# Designing a minibinder against a YCII-related domain-containing protein

This site on a YCII-related domain-containing protein poses a mixed chemical problem. A largely helical surface exposes nonpolar side chains among acidic and basic ones, so a binder must cover greasy groups while leaving nearby charges either solvated or paired. All structures and effects on binding described here are computational predictions, not experimental measurements.

Target sequence: MYIVSLTYHRPLEEVDNHHAEHIAWLKQYFQEGIFIASGRKNPRTGGVILVKSIERARLDSILAQDPFTAVAHYEVTEVALTSASAGFEALTSV

Starting binder, 93 residues: SSATDKALDKLIEILEDLRNTKDPEELKKKAKKYAKELKKIAKNPELSPEILKMAKLLIDVFEFYVEQLDELDARIAVNSEFKKAKKLKKRRQ

Predicted starting complex, target first:
């Protein structure tokens, strides 16, 4: 799976202007079953998206569509989760 | 057009009601109801492209919130679109 970390480089007011369009983009890829989970960083400096193991070039194409490309930097980490607590076993097969 | 102005007034009303809704369970019920209402509005081909785009975008926000339970992201989007809708209403006056 991929861990996609977004870090905002513009003021939150500017980020928020893109927020509804960012949600529409998230919804598309959750519905396609590609995105596993997403969340905001605390403090609100960015976000995290957990993505199923797909071709890296496809992931890059999907991320380029994100309206937040105007306001954020993206860091991608590929990881194979091999251990999980009871109730979270599905994380080891994504 | 009068249809566009009525739809814009309805969008502002919906967004204002959601901004004033503090209870998360009530917000979720309203988001579900308003998504259905906005789908009906978005079927009117006489609406300006700007209003149609806002309606469709809000449908996506509300449905995402209902399914993925992200209240804060929904509130951020609602607040931003409310400000945009109010700005648009001033330009049309």
């Amino acid at each position: 799976m991929y861990i996609v970390s977004l870090t905002y480089h513009r003021p939150l007011e500017e980020v928020d202007n893109h927020h509804a369009e960012h949600i529409a983009w998230l919804k598309q890829y959750f519905q396609e079953g590609i995105f596993i989970a997403s969340g905001r960083k605390n403090p609100r400096t960015g976000g995290v998206i957990l993505v199923k193991s797909i071709e890296r070039a496809r992931l890059d194409s999907i991320l380029a569509q994100d309206p937040f490309t105007a306001v954020a930097h993206y860091e991608v980490t590929e990881v194979a989760l091999t251990s999980a607590s009871a109730g979270f076993e599905a994380l080891t097969s994504v | 057009s009068s249809a566009t102005d009525k739809a814009l007034d309805k969008l502002i009303e919906i967004l204002e009601d959601l901004r004033n809704t503090k209870d998360p369970e009530e917000l979720k019920k309203k988001a579900k109801k308003y998504a259905k209402e906005l789908k009906k509005i978005a079927k009117n081909p006489e609406l300006s492209p700007e209003i149609l785009k806002m309606a469709k975008l809000l449908i996506d926000v509300f449905e995402f919130y209902v399914e993925q339970l992200d209240e804060l992201d929904a509130r951020i989007a609602v607040n931003s679109e409310f400000k945009k809708a109010k700005k648009l209403k001033k330009r049309r006056q």

The binder engages mainly through helices 3 and 4. On helix 3, L57, V61 and F64 cover the target from A20 to F30, while D60 and E63 pair with target K27. Helix 4 faces target D16, N17, H19, A20, R40 and R44. Each round alters the best design so far, called the parent.

## Round 1: D70L

The replacement D70L is expected to reduce affinity. Binder D70, in the loop between helices 3 and 4, forms a salt bridge with target R40. Leucine has no charge to offer and finds no lasting partner, and binder D73 also stops packing against R40. Weaker engagement of this arginine may explain the loss, and the parent keeps D70.

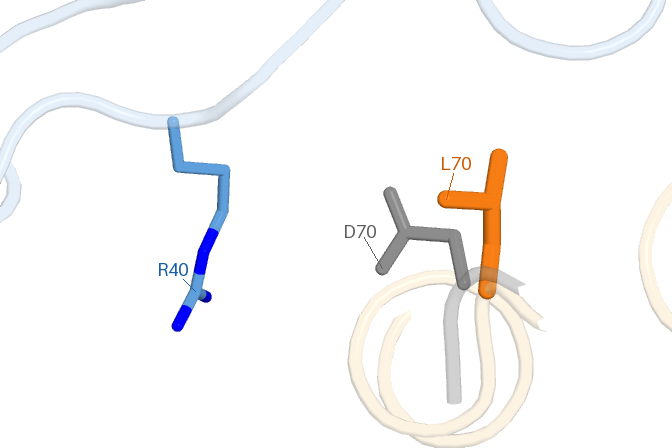
D70L beside target R40, with the old side chain in gray, the new one in orange and the target in blue. Only one of the repeated predictions is pictured each time, with dashes for its possible hydrogen bonds; the description keeps to bonds found in a majority of the models.

## Round 2: F82L

Predicted affinity is higher with F82L. Neither phenylalanine nor leucine at this helix 4 position makes sustained contact with the target, so direct contacts do not explain the gain. The smaller side chain may change how the binder's own helices settle together. This variant becomes the parent.

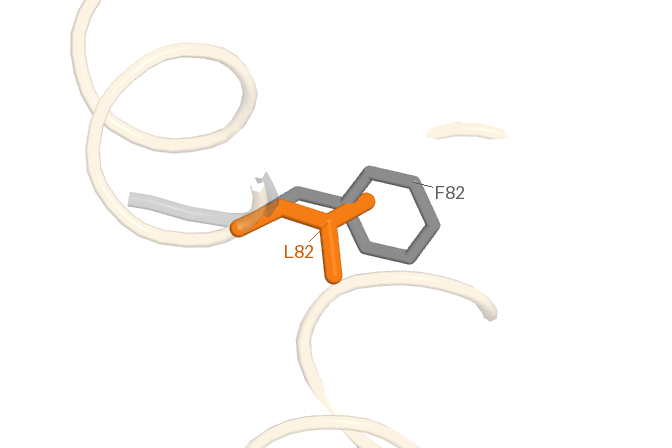
F82L, with no target residue near enough to be drawn.

## Round 3: D73H

D73H is predicted to be tolerated, with little change in affinity. On helix 4, D73 hydrogen-bonds to target H19 and forms a salt bridge with R40. Histidine keeps the H19 bond but leaves R40 and rests against target I23. Elsewhere, binder L69 loses target I23, D70 loses its bridge to R40, and I76 loses R44. The new packing may offset these losses, but the parent stays as it is.

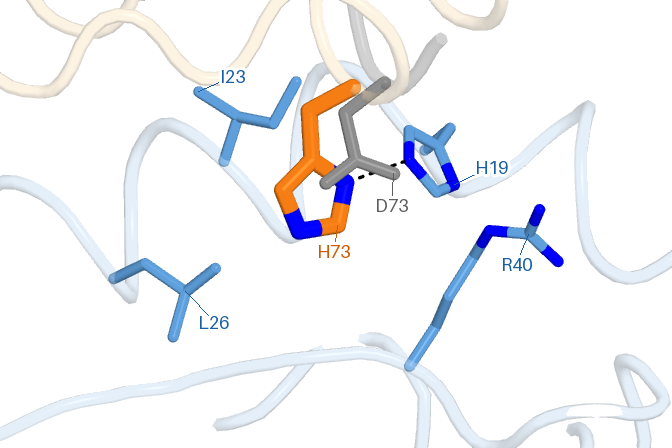
D73H with target H19, I23, L26 and R40.

## Round 4: V61Y

V61Y is predicted to be severely damaging. The helix 3 valine fits against target A20 and I23. Tyrosine keeps both and reaches H19, but binder D60 no longer packs against target A24 and K27, and F64 loses L26. The large ring probably props the helix away from its neighboring contacts. V61 is retained.

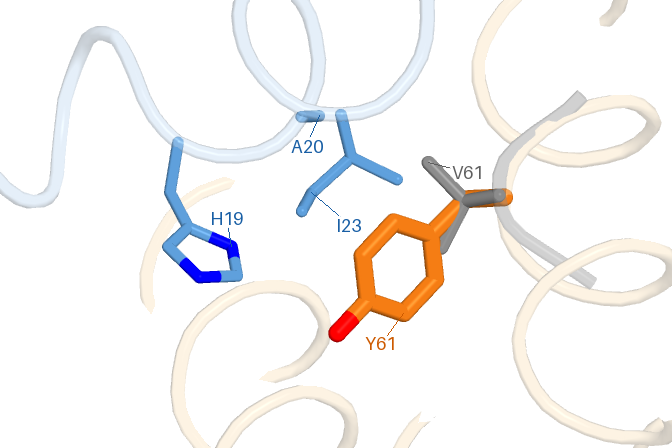
V61Y with target H19, A20 and I23.

## Round 5: D70E

With D70E, predicted affinity is much lower. Both acids form a salt bridge from the binder loop to target R40, so the contacts leave the drop unexplained. The extra methylene may impose strain or cost more flexibility on binding. Conserving a charge does not guarantee the same result, and D70 stays.

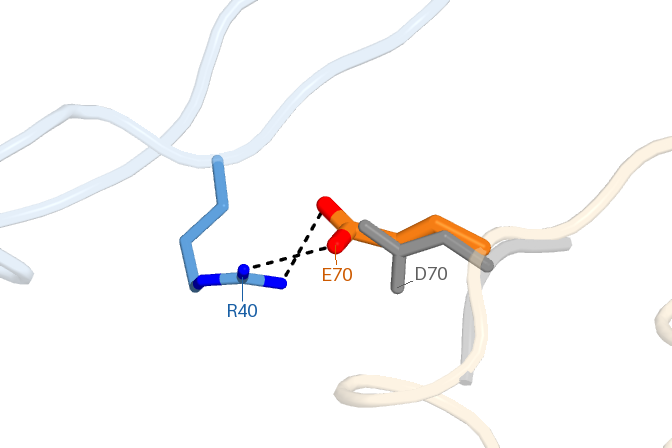
D70E with target R40.

## Round 6: V61L, D73N and I76E

Together, V61L, D73N and I76E are expected to reduce affinity greatly. L61 keeps target I23 but loses A20, and N73 exchanges the R40 salt bridge for a hydrogen bond while still bonding to H19. On helix 4, I76 lies against target D16, H19 and R44. Glutamate there pairs with R40 and R44 but brings its negative charge close to D16. Binder D70 also loses its bridge to R40. Repulsion and poorer packing are both plausible causes, though no single replacement can be blamed. None is kept.

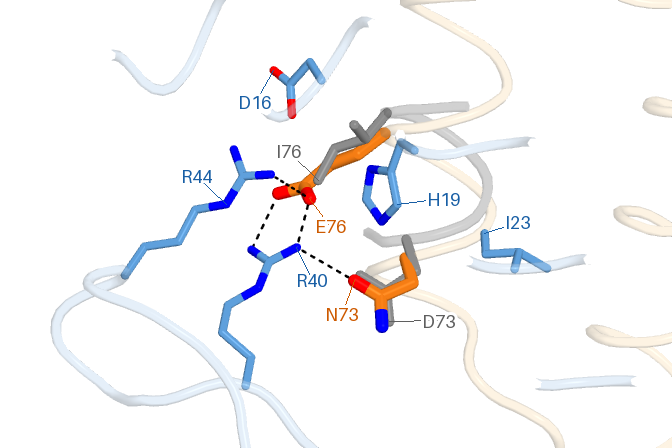
I76E and D73N with target D16, H19, I23, R40 and R44.

## Round 7: F64Q, Q68Y and D73W

The combination of F64Q, Q68Y and D73W is predicted to be highly damaging. In the parent, F64 covers target I23, L26, K27 and F30, nearby Q68 touches F30, and D73 engages H19 and R40. The variant cannot be placed reliably on the target, so its contacts are unknown and the cause remains open. The parent is unchanged.

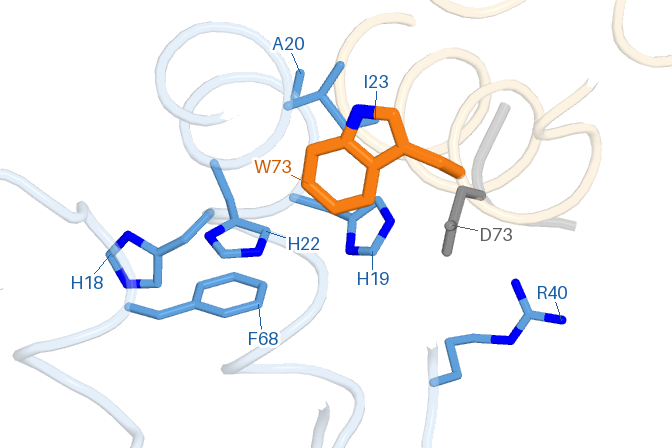
D73W, with the variant overlaid on the parent's pose, near target H18, H19, A20, H22, I23, R40 and F68.

## Round 8: F64I

F64I lowers predicted affinity. Isoleucine on helix 3 still meets target I23, L26 and K27, but it lacks the phenylalanine's contact with F30. Being nonpolar is apparently insufficient here, and the ring's reach or aromatic character probably matters. F64 remains.

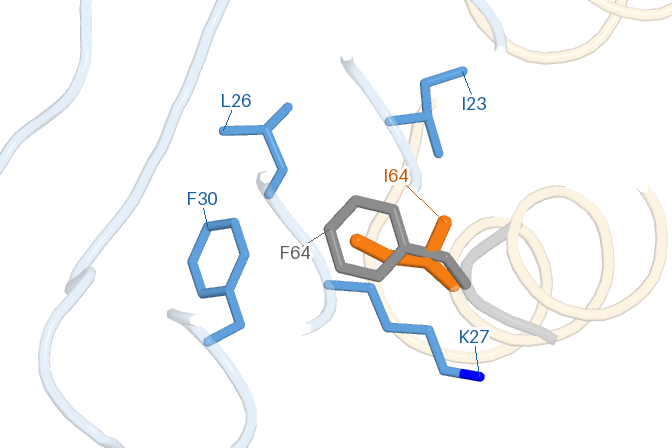
F64I with target I23, L26, K27 and F30.

## Round 9: L72E

L72E is expected to enhance affinity. Near the start of helix 4, both leucine and glutamate lie against target R40. No salt bridge appears at this stage, but an acid beside the arginine plausibly adds electrostatic attraction while preserving the packing. E72 is carried forward in the new parent.

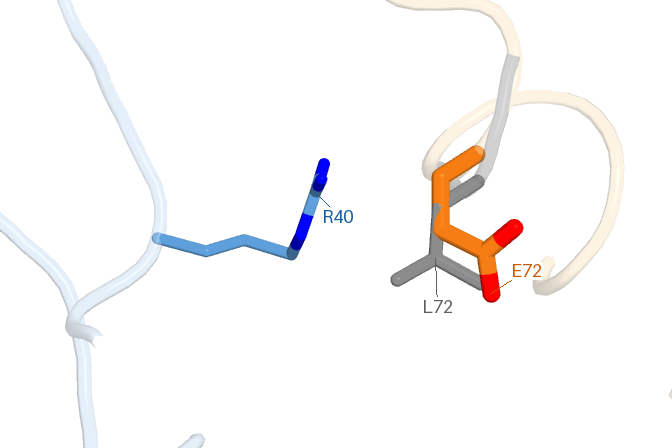
L72E with target R40.

## Round 10: I76N

Predicted affinity falls with I76N. Asparagine keeps the isoleucine's contacts with target D16 and H19 and adds a hydrogen bond to R40, but it loses R44. Binder D70 and E72 both let go of R40, and L69 leaves target I23. The new hydrogen bond seems a poor trade for these interactions, and the parent retains I76.

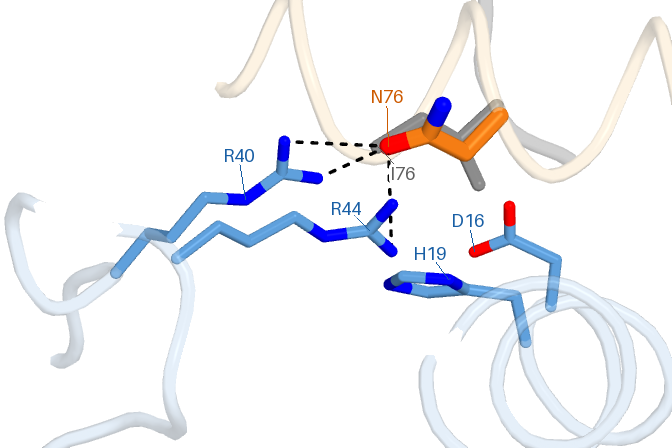
I76N with target D16, H19, R40 and R44.

## Round 11: M54K, A74L and K87E

As a set, M54K, A74L and K87E are predicted to be advantageous. Position 54 is on helix 3 and the others are on helix 4, and none holds a persistent target contact before or after. The interface shifts elsewhere: binder K83 gains a salt bridge with target E13, and D73 moves its packing from R40 to I23. Meanwhile, binder K53 loses its bridge to target E21, and L69 loses I23. The benefit appears indirect and cannot be assigned to one replacement. All three enter the parent.

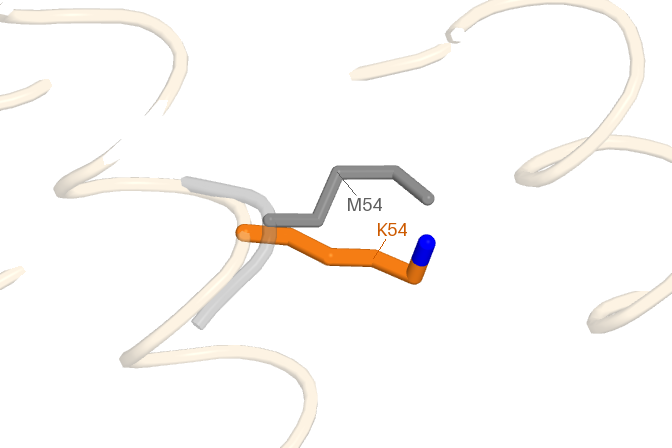
M54K, with no target residue close enough to show.

## Round 12: I76D

I76D is predicted to be damaging. Aspartate still touches target D16 and H19 and gains salt bridges to R40 and R44, but it places a like charge beside D16. The bridges from binder D70 to target R40 and from binder K83 to target E13 disappear. As with E76 and N76, a polar group that engages R40 seems to compete with D70 while giving up nonpolar surface. Isoleucine stays.

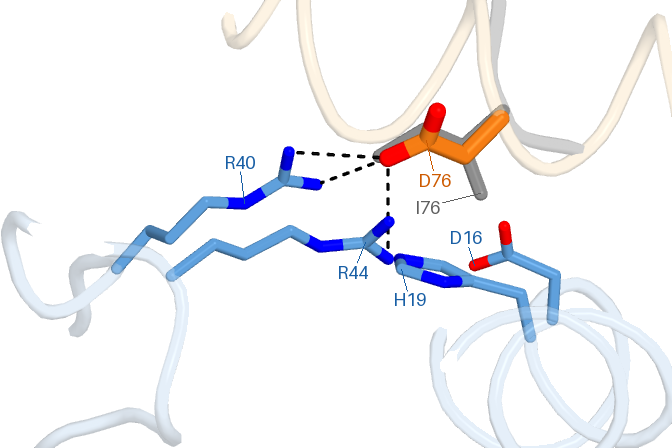
I76D with target D16, H19, R40 and R44.

## Round 13: D73S

D73S leaves predicted affinity about the same. Serine gives up the aspartate's salt bridge with target R40 and its packing against I23, but it keeps a hydrogen bond to H19 and adds another involving the backbone. Together with D73H, this suggests that the charge at position 73 is dispensable when H19 remains engaged. The parent keeps D73.

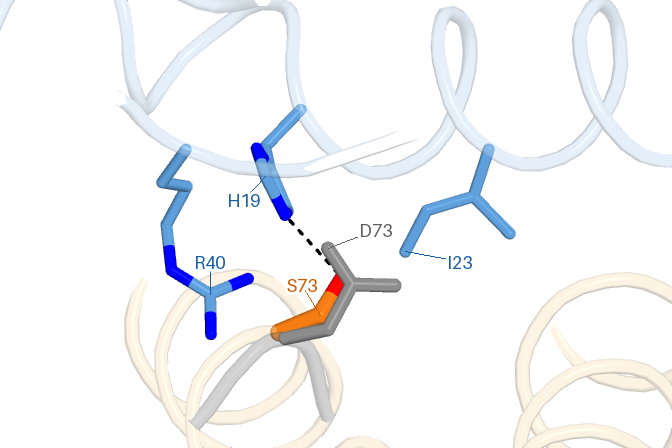
D73S with target H19, I23 and R40.

## Round 14: F64Q, I76N and A77L

Predicted affinity is far lower with F64Q, I76N and A77L. Q64 retains target K27 but abandons I23, L26 and F30, and N76 only grazes D16, H19 and R44. On helix 4, L77 keeps the alanine's contact with target A20 and adds I23 and a backbone hydrogen bond to H19. Helix 3 appears to shift, as binder Y65 meets I23 and K27 while D60 loses A24, V61 loses A20 and E63 loses its K27 bridge. The result agrees with the earlier losses at positions 64 and 76 without isolating either. The set is dropped.

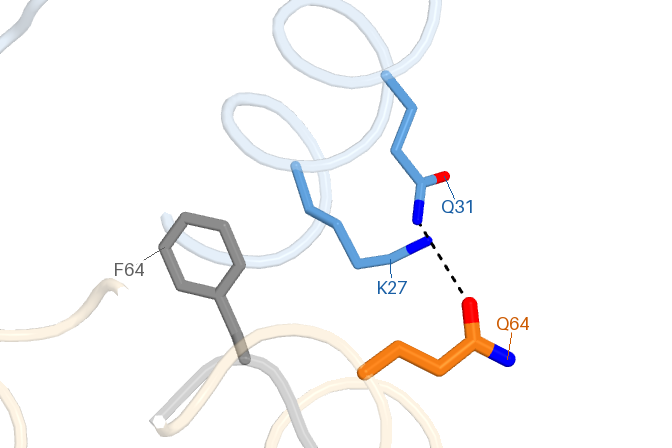
F64Q, with the parent overlaid on the new pose, near target K27 and Q31.

## Round 15: D73E, A77L and S80T

Combining D73E, A77L and S80T on helix 4 is expected to reduce affinity. E73 keeps target I23 but loses the H19 hydrogen bond and the R40 salt bridge. L77 touches H19 as well as A20, and T80 merely rests against target D16, whose backbone the serine hydrogen-bonds. Binder F64, I76 and E81 also lose target L26, D16 and A20, respectively. Each new side chain is larger, so crowding may contribute. The parent stands.

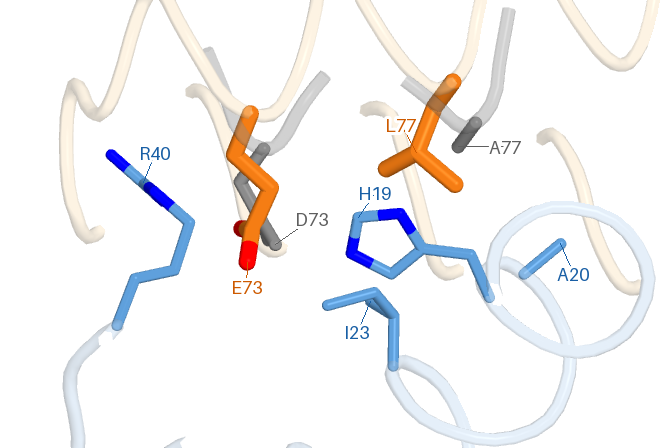
D73E and A77L with target H19, A20, I23 and R40.

## Round 16: L57H, I76L and S80N

L57H, I76L and S80N together lower predicted affinity sharply. On helix 3, H57 keeps target E21 but loses A20. L76 keeps H19 and R44 but loses D16, and N80 touches D16 without the serine's hydrogen bond. Binder K84 also stops packing against target N17. The fit along this stretch seems to loosen, although the individual effects cannot be separated. None of these replacements is adopted.

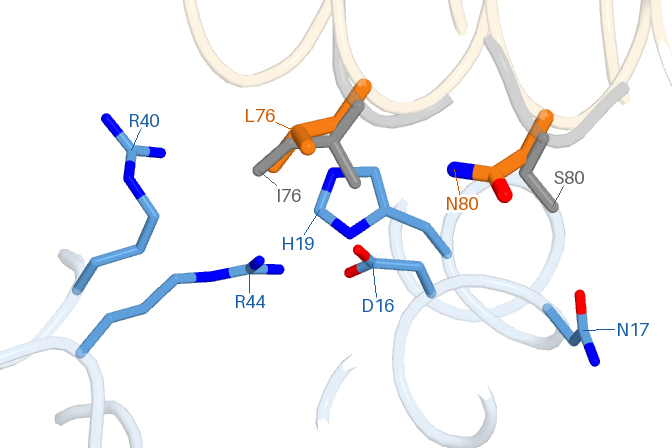
I76L and S80N with target D16, N17, H19, R40 and R44.

## The final design

The best design is the parent from round 11, carrying M54K, L72E, A74L, F82L and K87E. Its predicted affinity is much higher than that of the starting binder, and its interface is modelled with confidence.

Final sequence: SSATDKALDKLIEILEDLRNTKDPEELKKKAKKYAKELKKIAKNPELSPEILKKAKLLIDVFEFYVEQLDEEDLRIAVNSELKKAKELKKRRQ

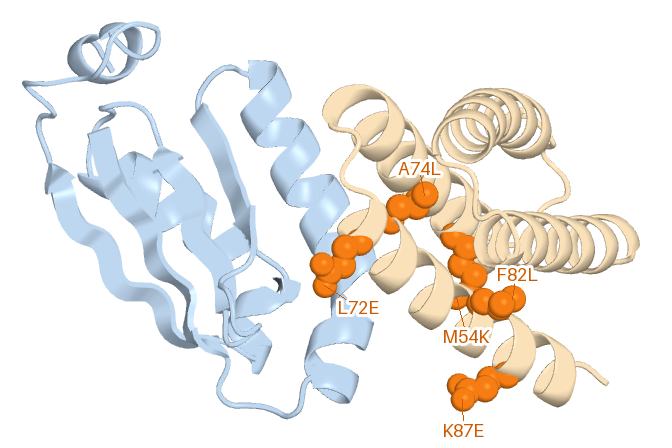
The final complex, with the target in pale blue, the binder in pale orange and side chains that differ from the start as orange spheres.

## What this target wants from a binder

The predictions favor a closely fitted nonpolar center: an aromatic F64 reaching target F30, a compact V61 over A20 and I23, and a hydrophobic I76 against D16, H19 and R44. They also lean toward keeping binder L57, a small A77 and the hydrogen-bonding S80, although these positions change only in combinations.

Around that center, the favored design offers D70 and E72 to target R40, both forming salt bridges in the final model. Binder D60 and E63 pair with target K27, and K83 pairs with E13. Position 73 accepts aspartate, histidine or serine, each bonding to target H19. Positions without direct contact can also raise predicted affinity.

The predictions disfavor a bulky ring at binder position 61, loss of the ring at 64, leucine or glutamate at 70, and polar or acidic side chains at 76, even when these make new bonds to the target's arginines.